Designing a minibinder against a Pseudoalteromonas globin

Target, a Pseudoalteromonas globin or one domain of it: MSITPYQYQLLTQTLASIRPNFHGFCTSWYNQIQHYDLRMQIPTNVGQLIIWEHQIFDFVQNCVMRIPQQSNLLHYLQKQRCTLLFMGTSEKDISVLLFTFTATLKSHLGRHFTTAAKNAWNKALLLIENMLRFELFKKTNIVGLQEFKRAQQQAN

Starting binder, 78 residues: NSLAGRFKSKKEAVDFFMKMLEVEMDGEEDEELEELKEMADDEDVDVKAFLDKAMKFAFDKGIYGVVFALDNFSRELN

A model of the two together, with the target as the first chain:
Amino acid sequence: MSITPYQYQLLTQTLASIRPNFHGFCTSWYNQIQHYDLRMQIPTNVGQLIIWEHQIFDFVQNCVMRIPQQSNLLHYLQKQRCTLLFMGTSEKDISVLLFTFTATLKSHLGRHFTTAAKNAWNKALLLIENMLRFELFKKTNIVGLQEFKRAQQQAN
Amino acid sequence: NSLAGRFKSKKEAVDFFMKMLEVEMDGEEDEELEELKEMADDEDVDVKAFLDKAMKFAFDKGIYGVVFALDNFSRELN
């Protein structure tokens, strides 16, 4: 299922609408993820939170701009692999981050986050999640599940 | 569990972060990156000096994921 030009426009419009107060958005998102027990490293102070805000905005923008050419999106995610694995990112962490990102969009934008925009983001985030899981854990099916279990055993 | 505990030596950590920077630069030539590589290739590298320089380089280039990783690693060394 491909992301339509209209859906792509909604993604870029959403990013433009959160940019003026991206600090407020990230603070809200950071508070949301505190409800979960994440394995990955997350900010523990204001200085790290500021760095994390830059990382998040760059990551999301780079992913969205590459959606029309998914080979470019995959290449970008491949470049992020070593950093994300070093920080201890798990499959659960990915699910929590993507779910809470959408929830934070809704709470931050309120009525301006339309059902059409929500559908566009659900599609985009599913695509990004699938590519990221493949790149970090080589998961595409049953083989991907076996690879994850093997990596988990090595961590113990 | 610690980031520092993932490496057998500080030199191994230096090599790892050097590789991270090279991946992020994606083949782009840069004089400061080459200076970092020369530091990393030294068996007696000053680890703190390397990490400080690498973090500044990553920040100046907008490689914020590596900045975050370097910051967390550096905090564990103290």

The site is mostly helical. Target F86 is surrounded by binder L3, R6, F7, F16, F17, A69 and F73. The binder's first helix lies against target K79, C82 and T83, while its fourth meets target Q48, I51, H54, Q55, M87 and the loop at Q41 to P43.

All structures, and all verdicts on binding, come from calculation rather than experiment. Each design is built on the best so far, called the working design, and compared with it.

Design 1. With the replacements E22D and E24Q, computed binding goes up sharply. Position 22 has no lasting target contact in either form. In the first helix, E24 only grazes target K79, Q80 and T83, whereas the neutral amide of Q24 hydrogen-bonds to Q80 and the K79 backbone. Binder D26 also gains a salt bridge to K79. Q24 is the likelier contributor, though it is not tested alone. This becomes the working design.

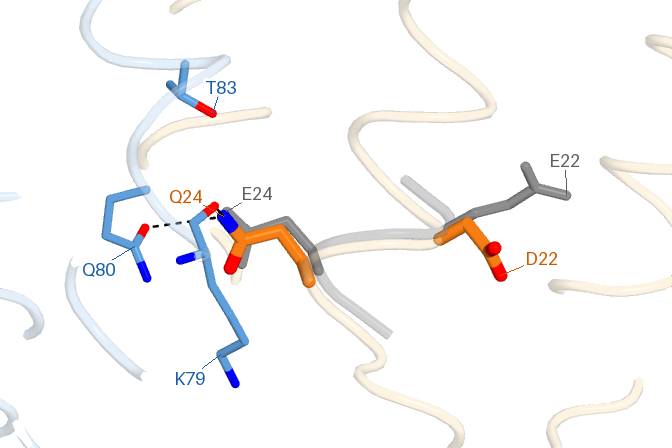
E24Q and E22D with target K79, Q80 and T83; old side chains are gray, new ones orange and target residues blue. Only one of the repeated predictions is pictured each time, with dashes for its possible hydrogen bonds; the text follows the consensus of the predictions, so the two can differ.

Design 2. N72K is favored by the calculation. In the fourth helix, N72 hydrogen-bonds to target Q48 and rests against M87. Lysine keeps both contacts, lies along Q41 and Q48, and adds hydrogen bonds to Q41 and the I42 backbone. Its length probably brings a hydrogen-bond donor within reach of this target loop. K72 is carried forward.

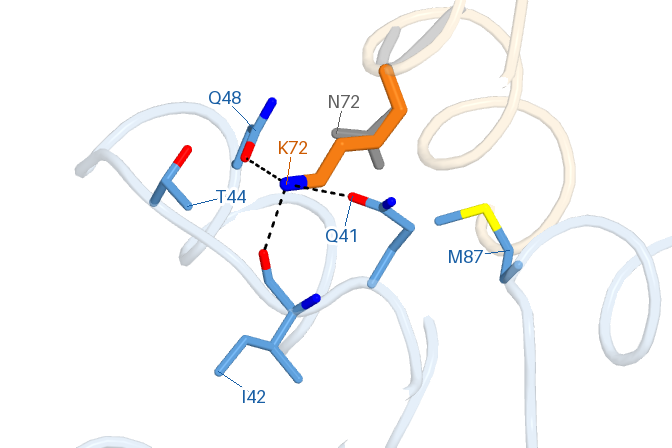
N72K with target Q41, I42, T44, Q48 and M87.

Design 3. Q24N with Y64L is strongly disfavored by the calculation. No reliable bound arrangement emerges, so only the old contacts can guide us. Asparagine may be too short for the hydrogen bonds of Q24, and leucine lacks the ring that Y64 lays against target H54 and Q55. Either could be responsible, and neither is kept.

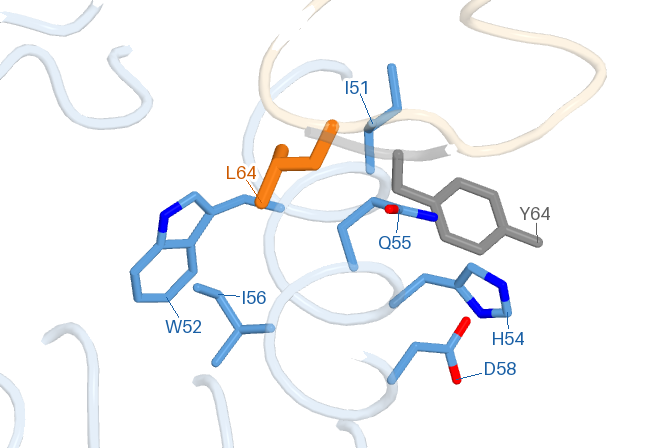
Y64L with target I51, H54, Q55 and D58.

Design 4. F68H and F73L together make the modelled interaction much weaker. The binder's placement becomes uncertain. In the working design, F68 fits among target Q41, I42, P43, Q48 and M87, and F73 touches F86. A smaller polar ring and a branched aliphatic chain may fill these spaces poorly. Both phenylalanines stay.

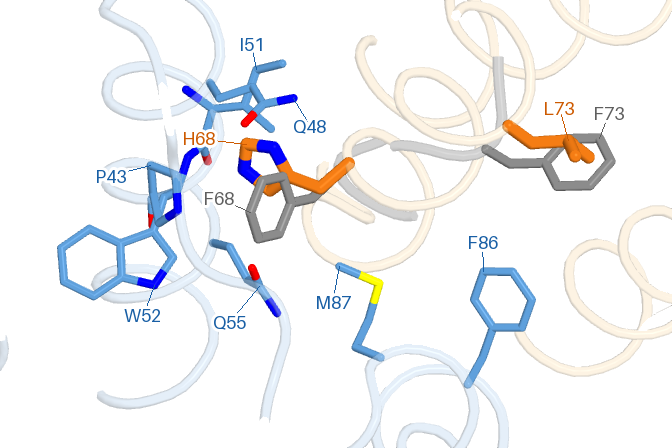
F68H and F73L, overlaid on the earlier pose, with target P43, Q48, I51, F86 and M87.

Design 5. Under V67I and R75Q, computed binding goes down. Both replacements lie in the fourth helix. Isoleucine touches target I51 as valine does, and Q75 hydrogen-bonds to Q48, which R75 only brushes. Binder F68 also gains contact with I51 and W52. These contacts do not explain the decline, and the pair is dropped.

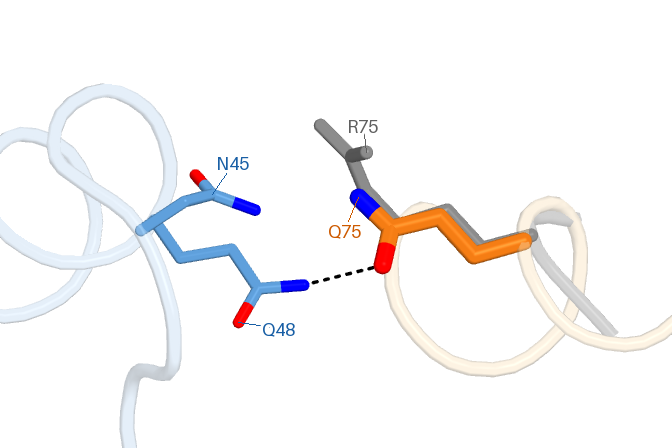
R75Q with target N45 and Q48.

Design 6. The single replacement V66K is heavily disfavored by the calculation. V66, in the fourth helix, scarcely reaches target T83, yet with lysine the complex cannot be modelled with confidence. Valine may matter for its compact fit, perhaps within the binder's own fold. It is retained.

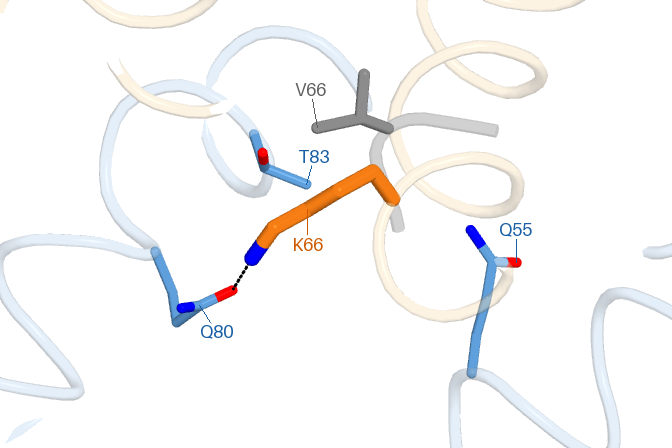
V66K with target Q55, Q80 and T83.

Design 7. With Q24T and A69M, the modelled interaction gets far weaker. There is no dependable model of the complex. Threonine, like asparagine, may fall short of target K79 and Q80, while methionine may crowd the spot where the small A69 meets F86. The effects cannot be separated, and both replacements are discarded.

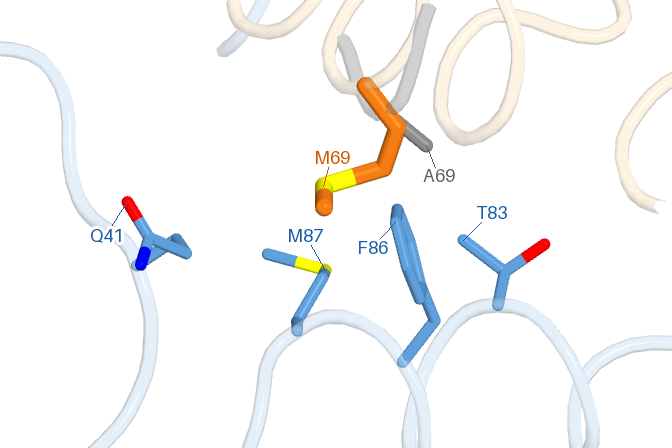
A69M with target Q41, T83, F86 and M87.

Design 8. Combining F17H and F68L sends computed binding steeply down. The binder has no well-defined position on the target. Histidine adds polarity where F17, in the first helix, meets target F86. Leucine removes the flat ring that F68 sets between the target loop and M87. Either could spoil the packing, so the working design stands.

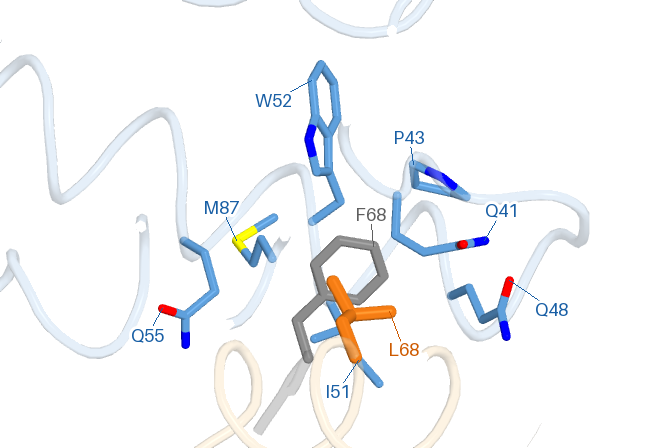
F68L with target Q41, P43, Q48 and M87.

Design 9. V67M alone makes the modelled interaction much weaker. Valine sits against target I51, but methionine yields no trustworthy complex. Isoleucine at this position also appears in a disfavored design, so the spot may suit a small hydrophobic side chain best. V67 remains.

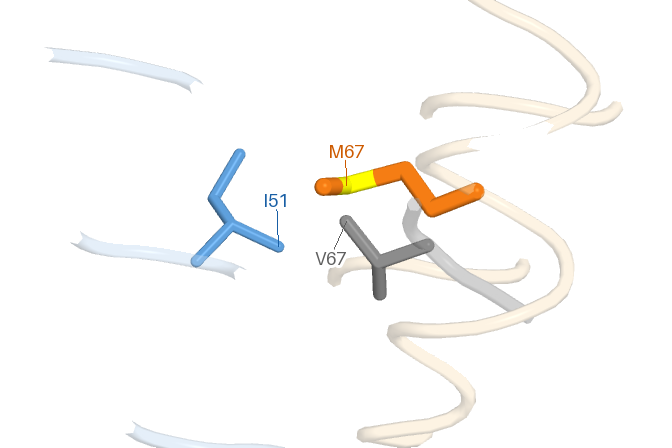
V67M with target I51.

Design 10. The calculation strongly disfavors F16L with V66L. In the first helix, F16 touches target C82 and F86, while leucine reaches only F86. L66, like valine, just skims T83. Elsewhere the D26 salt bridge disappears, and binder K72 and F73 lose contact with M87 and F86 respectively. Such scattered losses suggest a shift in how the binder sits. Neither replacement is adopted.

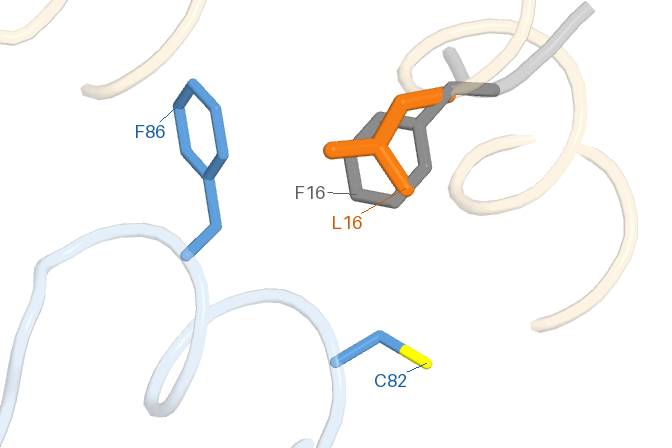
F16L with target C82 and F86.

Design 11. With G65L, computed binding goes down. Glycine in the fourth helix hardly meets target Q55 and T83, whereas leucine presses against both and against L84. Binder Y64 gains contact with D58, and F68 and D71 with I51. The added contacts do not account for the result, though the bulk might strain a close approach. G65 stays.

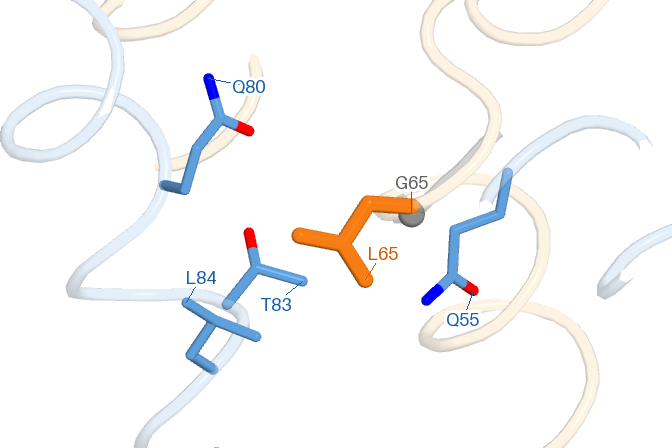
G65L with target Q55, Q80, T83 and L84.

Design 12. I63F leaves computed binding essentially unchanged. This loop position makes no persistent target contact with either side chain, which probably explains the indifference. The working design keeps I63.

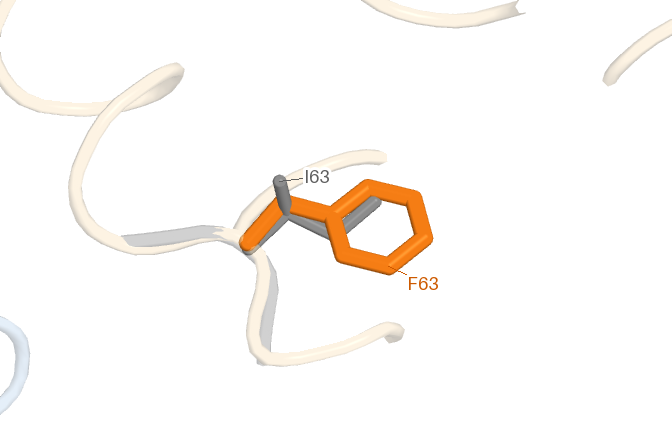
I63F, with no target residue near enough to draw.

Design 13. For D26Y with Y64T, the modelled interaction gets far weaker. No convincing bound structure results. Tyrosine removes the charge of loop residue D26, which forms a salt bridge with target K79 and also hydrogen-bonds to H75. Threonine, like leucine earlier, takes away the ring facing H54 and Q55. Either loss could matter, and the pair is set aside.

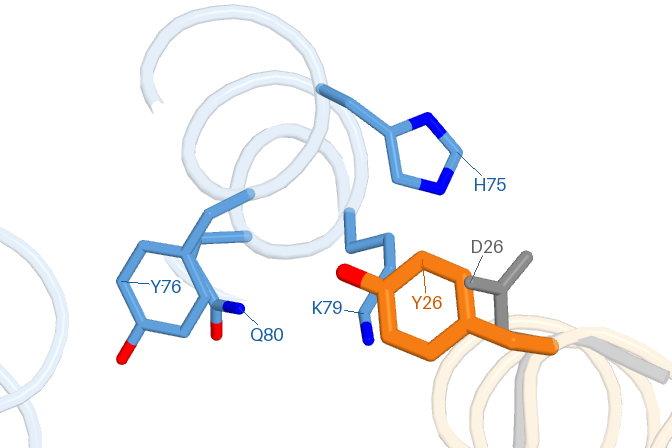
D26Y, overlaid on the earlier pose, with target H75, Y76, K79 and Q80.

Design 14. L3E with F68Y is strongly disfavored by the calculation. In the N-terminal loop, E3 trades the packing of L3 against target Q41 for a hydrogen bond, but places a charge beside F86. Y68 leaves Q41 and I42 and meets I51 and W52 instead. Binder K72 loses its hold on Q48, and the D26 salt bridge goes too. The charge or the added hydroxyl may unsettle the interface. Neither is kept.

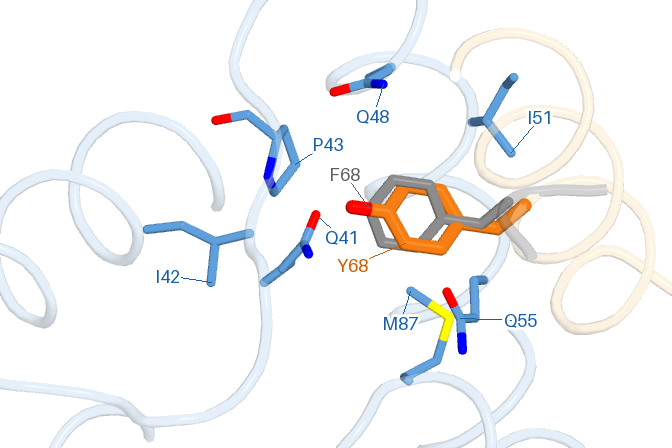
F68Y with target Q41, I42, P43, Q48, I51 and M87.

Design 15. On introducing V66R and F73M, computed binding goes down by a wide margin. The model cannot place the binder reliably. Arginine, like lysine and leucine, is larger than V66 and may not fit, while methionine removes a ring from beside target F86. The working design is unchanged.

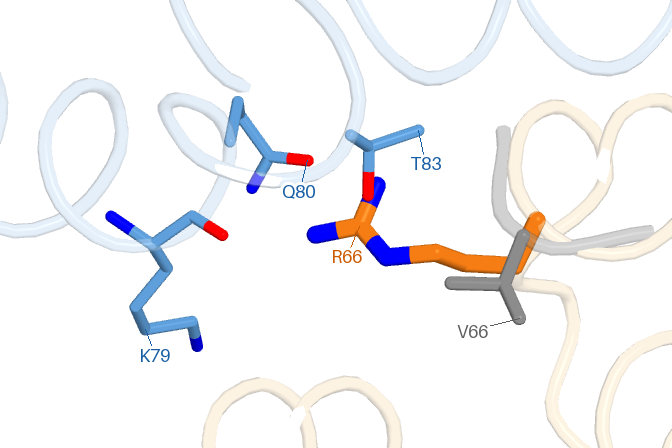
V66R, overlaid on the earlier pose, with target K79, Q80 and T83.

Design 16. K72R with F73L makes the modelled interaction much weaker. Arginine keeps the hydrogen bonds to target Q41 and the I42 backbone, but loses the one to Q48 and the contact with M87. L73 no longer holds F86, and binder M20 loses it too, although F68 gains I51. Looser packing around F86 would fit the other designs lacking F73, but arginine may share the blame. Both are dropped.

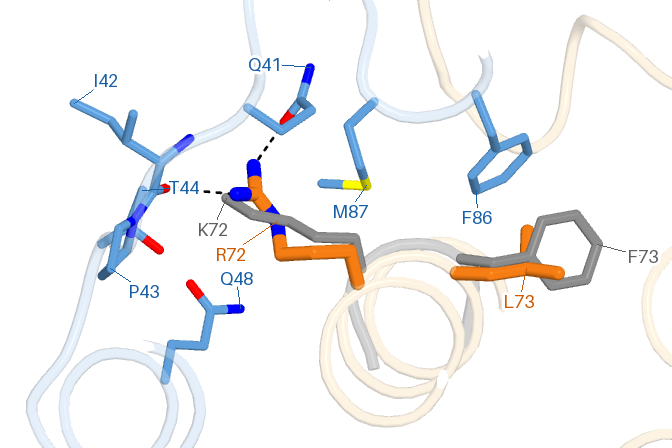
K72R and F73L with target Q41, I42, Q48, F86 and M87.

Design 17. M20L with V23I is favored by the calculation. In the first helix, M20 touches target C82, T83 and F86, whereas leucine touches only C82. I23 lies against K79, as valine does. The contacts offer no clear reason for the gain, and neither replacement can be credited alone. Both are carried forward.

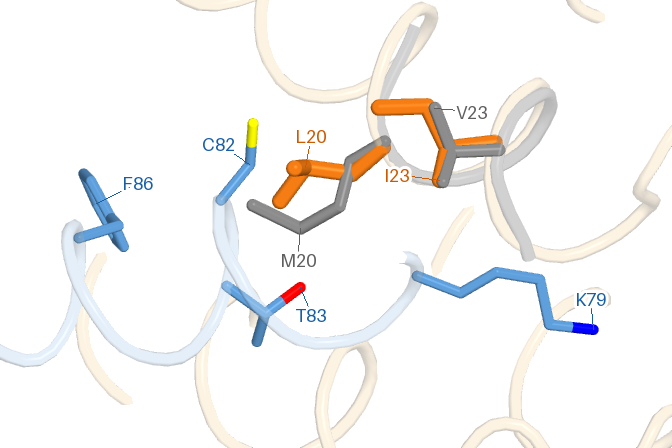
M20L and V23I with target K79, C82, T83 and F86.

Design 17 is the best overall. It carries M20L, E22D, V23I, E24Q and N72K, has a confidently modelled interface, and is predicted to bind far better than the starting binder.

Final binder: NSLAGRFKSKKEAVDFFMKLLDIQMDGEEDEELEELKEMADDEDVDVKAFLDKAMKFAFDKGIYGVVFALDKFSRELN

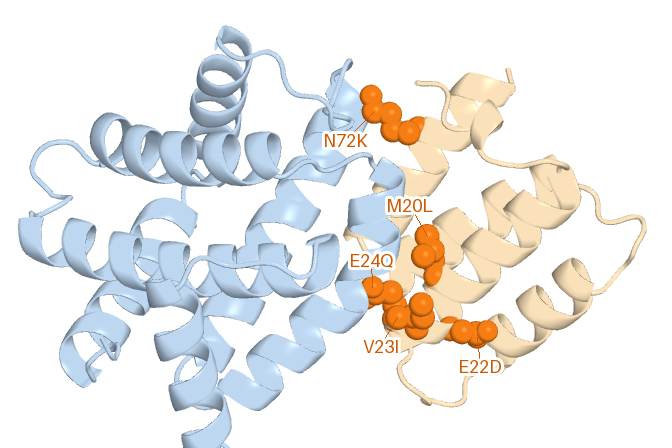
The final complex, with the target pale blue, the binder pale orange and side chains that differ from the start as orange spheres.

What does this target want? The predictions favor a largely hydrophobic enclosure for target F86, made of binder L3, F7, F16, F17, F73 and a small A69, with R6 hydrogen-bonding to its backbone. They favor phenylalanine at 68 between the target loop and M87, tyrosine at 64 against H54 and Q55, and aliphatic side chains at 20 and 23 facing C82 and K79.

The preferred polar contacts appear to depend on reach: glutamine at 24 for target K79 and Q80, aspartate at 26 for H75 and K79, and lysine at 72 for Q41, I42 and Q48, with D71 also bonding to Q48.

The calculations argue against enlarging binder G65, V66 or V67, shortening Q24, or replacing the interface aromatics, although much of this evidence comes from paired replacements. Extra contacts alone do not ensure better predicted binding.